User: The target is the bacterial glycine cleavage system H protein: MDQSTLRYAKSHEWVALDGTTATIGITTFAAEQLGDITFLELPKVGKVLAAGDEIGIVESVKSTSPIYAPVSGTVTAVNDAAIKDTELIKNDSFGAGWFLKLTLAAGAGVDHLMTKAQYDEQLASEGH

The starting design is a 64-residue minibinder: SLSPEQRRVLLRQIAGTVKRTQEYMSSEEDKRAAAEMAREYVRQGRLREVLAILHAMYFEARNQ

Predicted structure:
Amino acid sequence: MDQSTLRYAKSHEWVALDGTTATIGITTFAAEQLGDITFLELPKVGKVLAAGDEIGIVESVKSTSPIYAPVSGTVTAVNDAAIKDTELIKNDSFGAGWFLKLTLAAGAGVDHLMTKAQYDEQLASEGH
Amino acid sequence: SLSPEQRRVLLRQIAGTVKRTQEYMSSEEDKRAAAEMAREYVRQGRLREVLAILHAMYFEARNQ
Repeated sequence: MDQSTLRYAKSHEWVALDGTTATIGITTFAAEQLGDITFLELPKVGKVLAAGDEIGIVESVKSTSPIYAPVSGTVTAVNDAAIKDTELIKNDSFGAGWFLKLTLAAGAGVDHLMTKAQYDEQLASEGH
Repeated sequence: SLSPEQRRVLLRQIAGTVKRTQEYMSSEEDKRAAAEMAREYVRQGRLREVLAILHAMYFEARNQ
């Protein structure tokens, strides 16, 4: 996956677009900040999401972090492999560690999200 | 031993997992049993242990 083509939320979700299909996960930085990930709760296929909604939870040994929908759409797939083996989230955050896929809502897009350069700048400005 | 912060995190995770698991359960007896088990383990200080049990129960209930 070419990270430079992705869009990024301030809460560390990434979005990969292919037509009207969006694939969503969290960045390697976010996975590393969580530590040992122990549990991943994701919405069921068919759930309608609005951008900004809390849609799931990532639990680790030291914290619980909500997952926010970066774009509006309907869930079409959930990564059962990552749910079963949460090490994939840290070890392959942009590949096998993806969370879910959506069909974008009409008129939805990614212009409100950061480019990779903007996301990297945000991390640097926060002392990362 | 658990720090106060670690205990607070685990308690929140336990309570949340009970609630989410119960949403997939059809039996009121099963819902009650899950909550009672969680309370007993918490009283005994076995927080990490019950959270692991609840995660397994969540996946089983969701896949019904």

Where do they meet?

Reply: The binder's first and third helices lie against target strands and loops. On helix 1, Val9 touches target Lys62, Gln13 hydrogen-bonds around target Ser63, and Arg20 forms salt bridges with target Glu41 and Glu59. On helix 3, His55, Tyr58 and Phe59 gather around target Phe39, while Arg62 reaches target Lys44. All structures here are computed, so every effect on binding is a prediction rather than a measurement.

User: What happens with A34V and H55R in the binder?

Reply: The model finds this variant about as likely to bind, so the starting design stays. Position 34, on helix 2, has no steady target contact either way. Arg55 keeps histidine's packing against target Phe39, replaces its hydrogen bond to Glu59 with a salt bridge, and adds a hydrogen bond to Thr38, without evident gain.

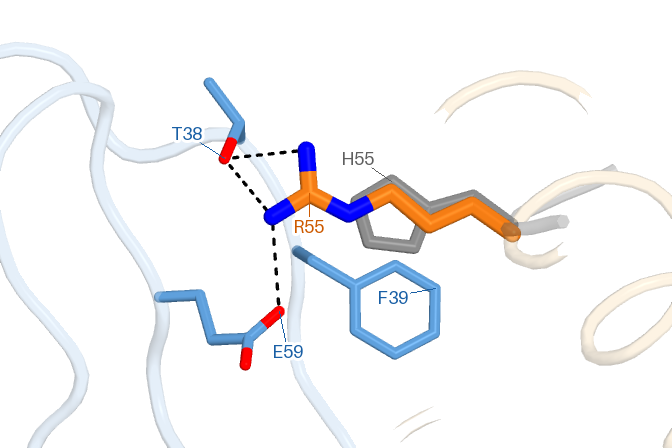
H55R beside target Thr38, Phe39 and Glu59, with the old side chain gray, the new one orange and target residues blue. These views use one predicted model apiece and draw its polar contacts as dashes; the text follows the consensus of the predictions, so the two can differ.

User: And Q13K with F59M?

Reply: Binding becomes less likely, by the model, and no reliable pose emerges. Gln13 hydrogen-bonds to target Thr64 and the backbone of Ser60 and Ser63, while Phe59 rests on target Phe39 and Ile83. Lysine cannot both donate and accept hydrogen bonds as glutamine does, which may matter, but either change could be responsible.

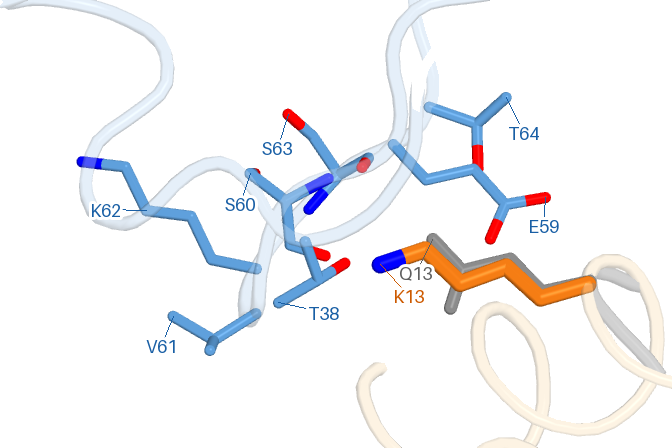
Q13K laid onto the earlier pose, near target Ser60, Ser63 and Thr64.

User: What about R20E and R62L?

Reply: This pair is less likely to bind, by the model, and its placement is uncertain. Glu20 would put a negative charge where arginine pairs with two target glutamates, plausibly causing repulsion. Leucine also cannot replace Arg62's side-chain hydrogen bond to the backbone of target Leu42.

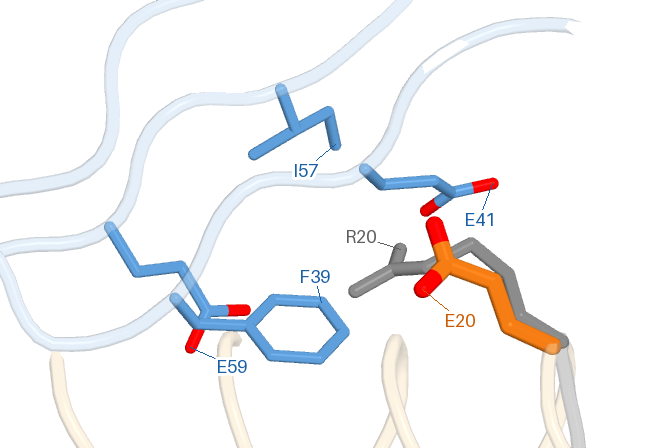
R20E laid onto the earlier pose, near target Glu41, Ile57 and Glu59.

User: How do R20K and H55Y fare?

Reply: The model rates the variant less likely to bind and cannot place it confidently. Lysine keeps the charge but may not span target Glu41 and Glu59 as arginine's broad tip does. Alternatively, tyrosine may be too large for His55's spot by target Phe39 and Glu59.

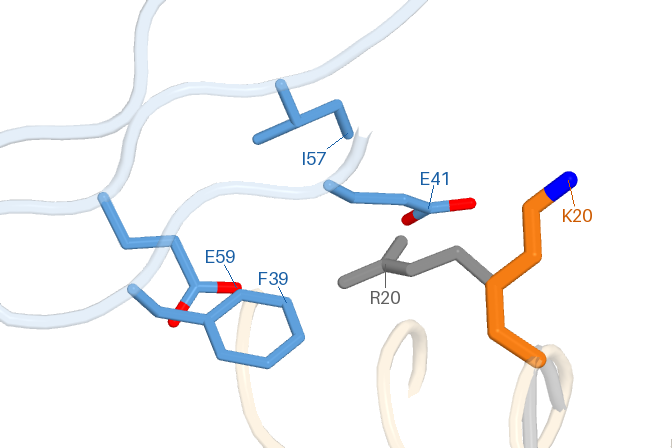
R20K laid onto the earlier pose, near target Glu41 and Glu59.

User: What do R43A and R62Y do?

Reply: They make binding more likely, by the model, giving the best design so far. Binder position 43 has no steady target contact before or after. Tyr62 still leans on target Lys44, but trades arginine's hydrogen bond to the Leu42 backbone for one to the Pro43 backbone, and adds a backbone hydrogen bond with Lys44. Elsewhere, binder Thr17 gains a hydrogen bond to target Glu59. Tyrosine may suit this loop better, though neither change is tested alone.

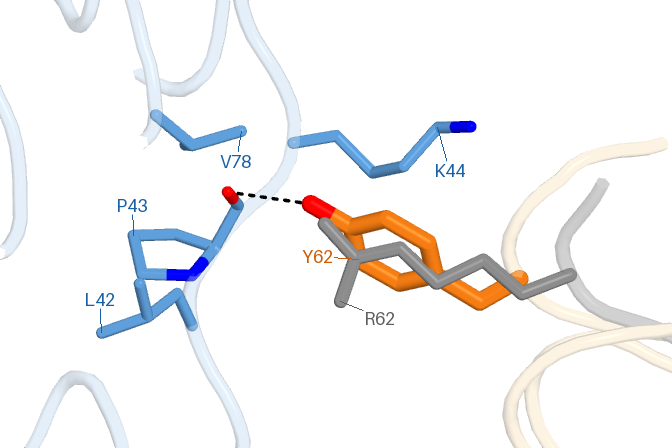
R62Y beside target Leu42, Pro43 and Lys44.

User: From there, what about L51V and Y62F?

Reply: The variant is predicted to be less likely to bind, with no dependable pose. Phenylalanine lacks the hydroxyl that Tyr62 offers the backbone of target Pro43, a plausible cause. Leu51 only grazes target Glu59, but valine is less suited to helices and could also contribute.

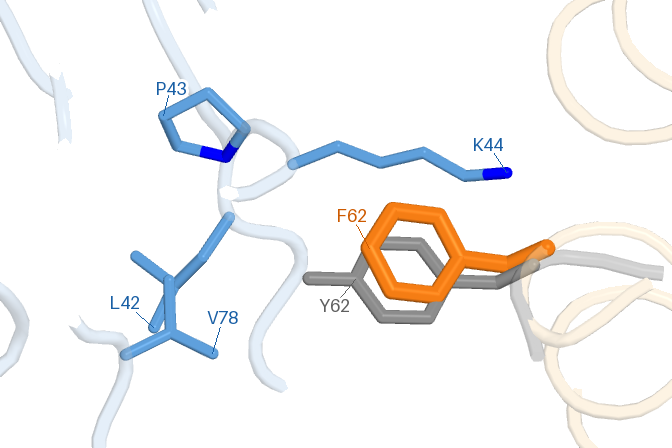
Y62F beside target Pro43 and Lys44.

User: And Y24L with Y58Q?

Reply: By the model, binding is far less likely, and the pose is unresolved. Tyr24 rests against target Lys44, and Tyr58 against target Phe39 and Glu41. Both changes remove broad rings, probably costing packing surface.

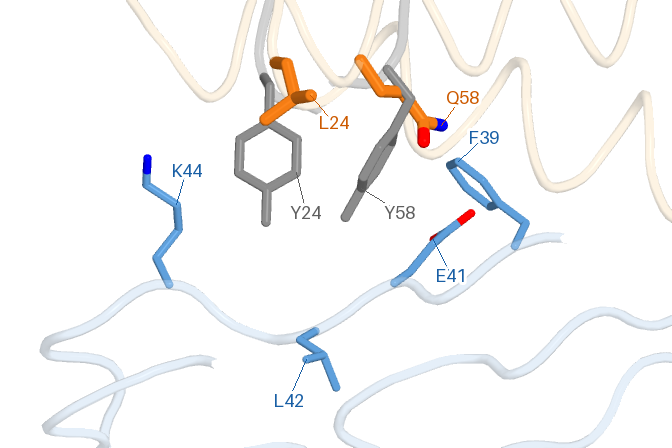
Y58Q and Y24L laid onto the earlier pose, near target Phe39, Glu41 and Lys44.

User: What does F59D do alone?

Reply: It makes the design far more likely to bind, by the model, and is carried forward. Phenylalanine touches target Phe39 and Ile83, whereas aspartate touches only Phe39. With no new salt bridge or hydrogen bond, the contacts do not explain the gain.

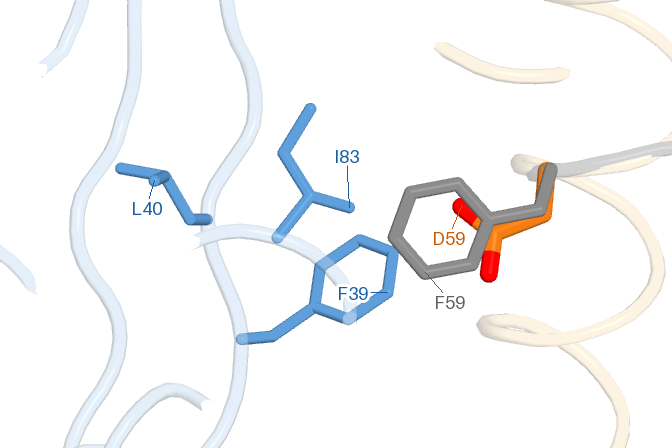
F59D beside target Phe39, Leu40 and Ile83.

User: How about H55L and Y58V?

Reply: The model judges this far less likely to bind and settles on no pose. Both original residues pack against target Phe39. Leucine cannot make His55's hydrogen bond to target Glu59, and valine has much less reach than Tyr58, so hydrophobicity alone seems insufficient here.

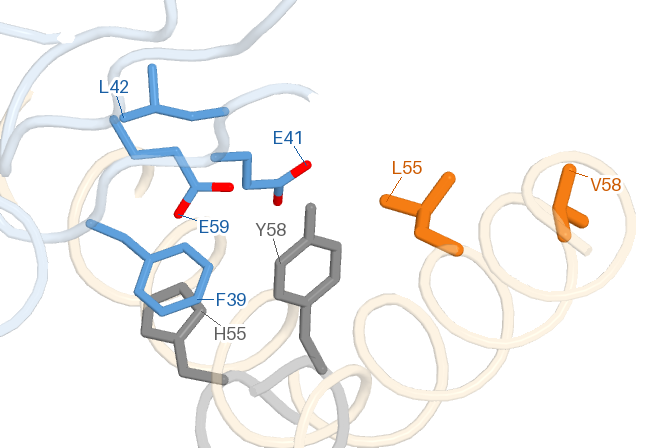
Y58V and H55L laid onto the earlier pose, near target Phe39, Glu41 and Glu59.

User: And V9I with L51Y?

Reply: Binding is far less likely, according to the model. Ile9 touches target Lys62 just as valine does. Tyr51 goes beyond leucine's glancing contact, hydrogen-bonding to target Thr38 and Glu59. However, binder Thr17 and His55 lose their hydrogen bonds to that glutamate, and binder Asp59 leaves target Phe39. The tyrosine may be disrupting a network worth more than its own bonds.

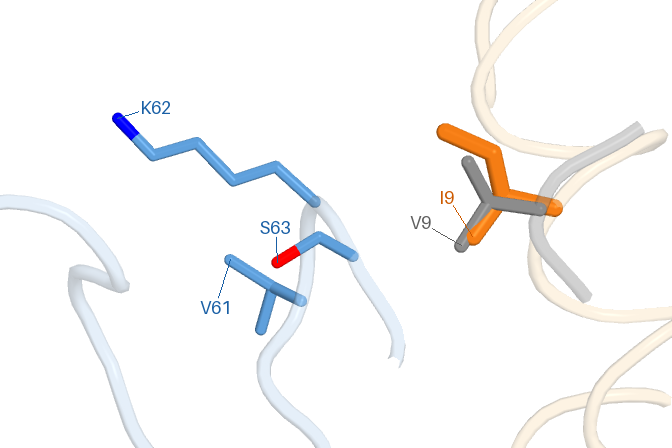
V9I beside target Val61, Lys62 and Ser63.

User: What about A34V with D59Y?

Reply: The predicted likelihood of binding is essentially unchanged, so Asp59 stays. Val34 again has no steady target contact. Tyr59 keeps the contact with target Phe39, adds Ile83 and hydrogen-bonds to the Leu40 backbone. A negative charge therefore seems unnecessary at binder position 59; perhaps a polar group, which aspartate and tyrosine have and phenylalanine lacks, is what helps.

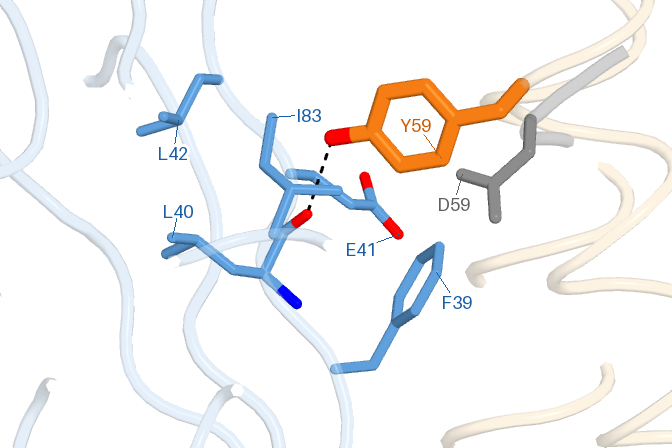
D59Y beside target Phe39, Leu40 and Ile83.

User: What does R20I do?

Reply: It leaves the design far less likely to bind, by the model. Arginine's salt bridges to target Glu41 and Glu59 disappear, along with its packing on Ile57. The binder adopts a different pose, with Ile20 against target Asp36 and Val61, suggesting that Arg20 helps set its position.

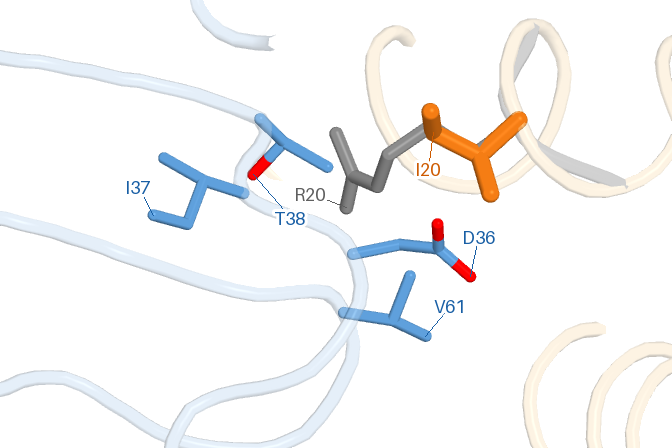
R20I with the old binder laid onto the new pose, near target Asp36 and Val61.

User: And V9Q with Y58K?

Reply: This variant is far less likely to bind, by the model, and lacks a trustworthy pose. Glutamine replaces a small hydrophobic contact with target Lys62. Lys58 could in principle pair with target Glu41, but offers Phe39 no ring. Either loss may matter.

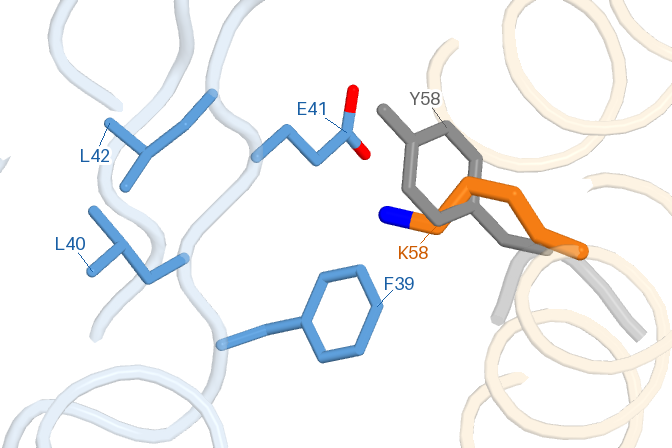
Y58K laid onto the earlier pose, near target Phe39 and Glu41.

User: How do R12E and A56K fare?

Reply: The model finds the variant more likely to bind, and it becomes the best design so far. Neither position 12 on helix 1 nor position 56 on helix 3 steadily touches the target, before or after. The contacts offer no explanation, though the binder's own charge distribution might play a part.

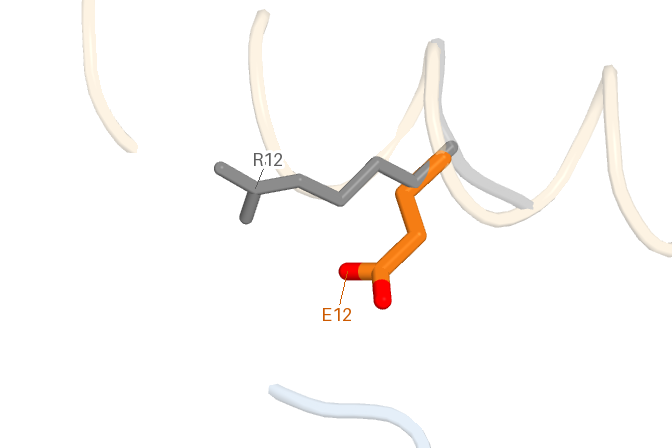
R12E, with no target residue close enough to be drawn.

User: What about R20L?

Reply: By the model, it is far less likely to bind, with no clear pose. Leucine favors helices but, like isoleucine, cannot pair with target Glu41 and Glu59. That points to arginine's charged tip as the missing feature.

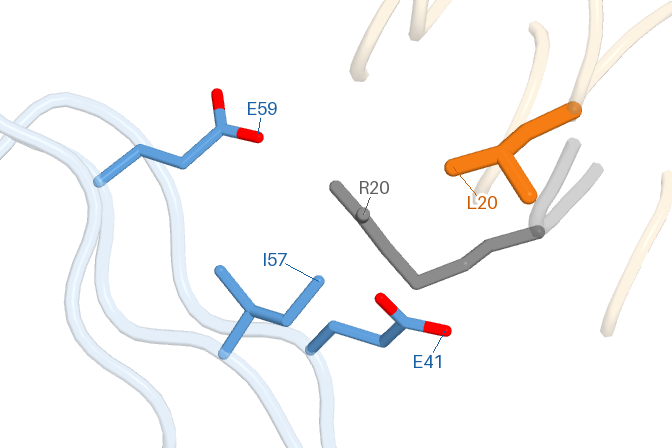
R20L beside target Glu41, Ile57 and Glu59.

User: And H55M with Y58W?

Reply: Binding comes out far less likely in the model, and placement is uncertain. Methionine gives up His55's hydrogen bond to target Glu59. Tryptophan remains aromatic but may be too bulky for Tyr58's place against target Phe39 and Glu41. The two effects cannot be separated.

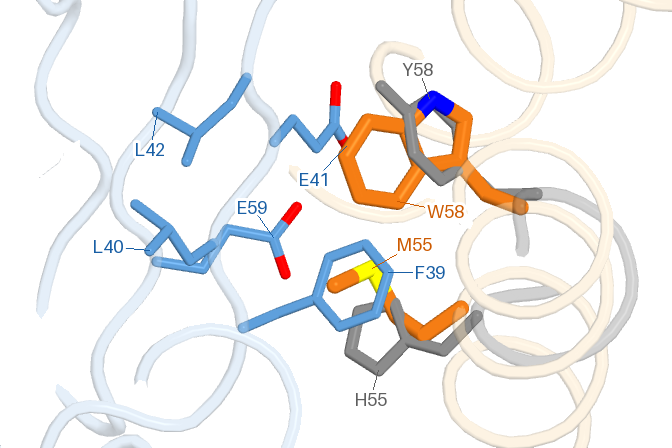
H55M and Y58W laid onto the earlier pose, near target Phe39, Glu41 and Glu59.

User: What happens with Y62E and N63T?

Reply: The model makes this variant far less likely to bind. Glu62 keeps the packing and backbone hydrogen bond with target Lys44, but forms no salt bridge and loses tyrosine's packing and hydrogen bond with Pro43. Thr63 drops asparagine's faint contact with target Lys44. Losing Pro43 is a plausible cause, consistent with the Y62F variant.

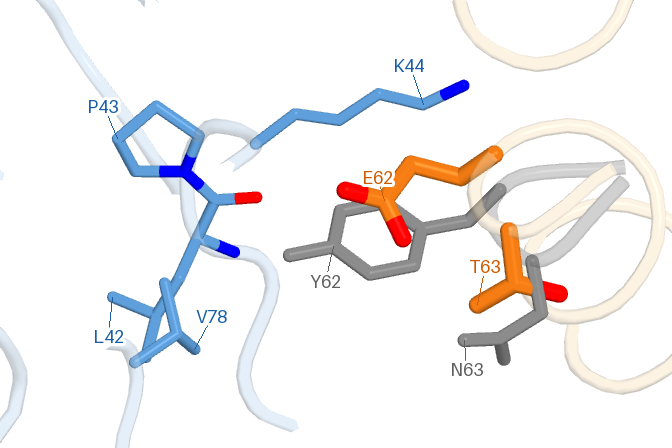
Y62E and N63T beside target Pro43 and Lys44.

User: Which design is best overall?

Reply: The one carrying R12E, R43A, A56K, F59D and R62Y, which the model finds far more likely to bind than the start, with a confidently predicted interface.

Its sequence is: SLSPEQRRVLLEQIAGTVKRTQEYMSSEEDKRAAAEMAREYVAQGRLREVLAILHKMYDEAYNQ

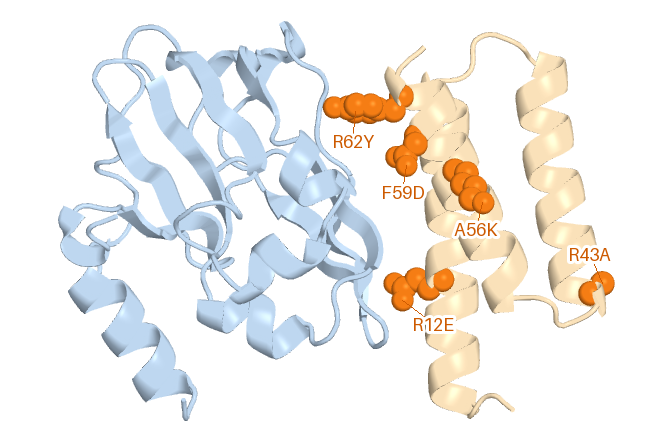
The final complex, with the target pale blue, the binder pale orange and side chains that differ from the start as orange spheres.

User: What does this target want from a binder?

Reply: The predictions favor arginine at binder position 20, bridging target Glu41 and Glu59, with Thr17 and His55 also hydrogen-bonding to the latter. They favor aspartate over phenylalanine at binder position 59, where tyrosine appears comparable to aspartate.

On evidence from paired changes, they also favor Tyr58 against target Phe39, Tyr62 with its hydroxyl at target Pro43, Tyr24 against target Lys44, Gln13's amide by target Ser60, Ser63 and Thr64, and a small hydrophobic Val9 at target Lys62.

They disfavor isoleucine or leucine at binder position 20 and, less certainly, tyrosine at 51, replacing Tyr58, or a nonpolar residue at 55. Extra contacts alone do not reliably improve predicted binding, particularly when existing hydrogen bonds to target Glu59 are lost.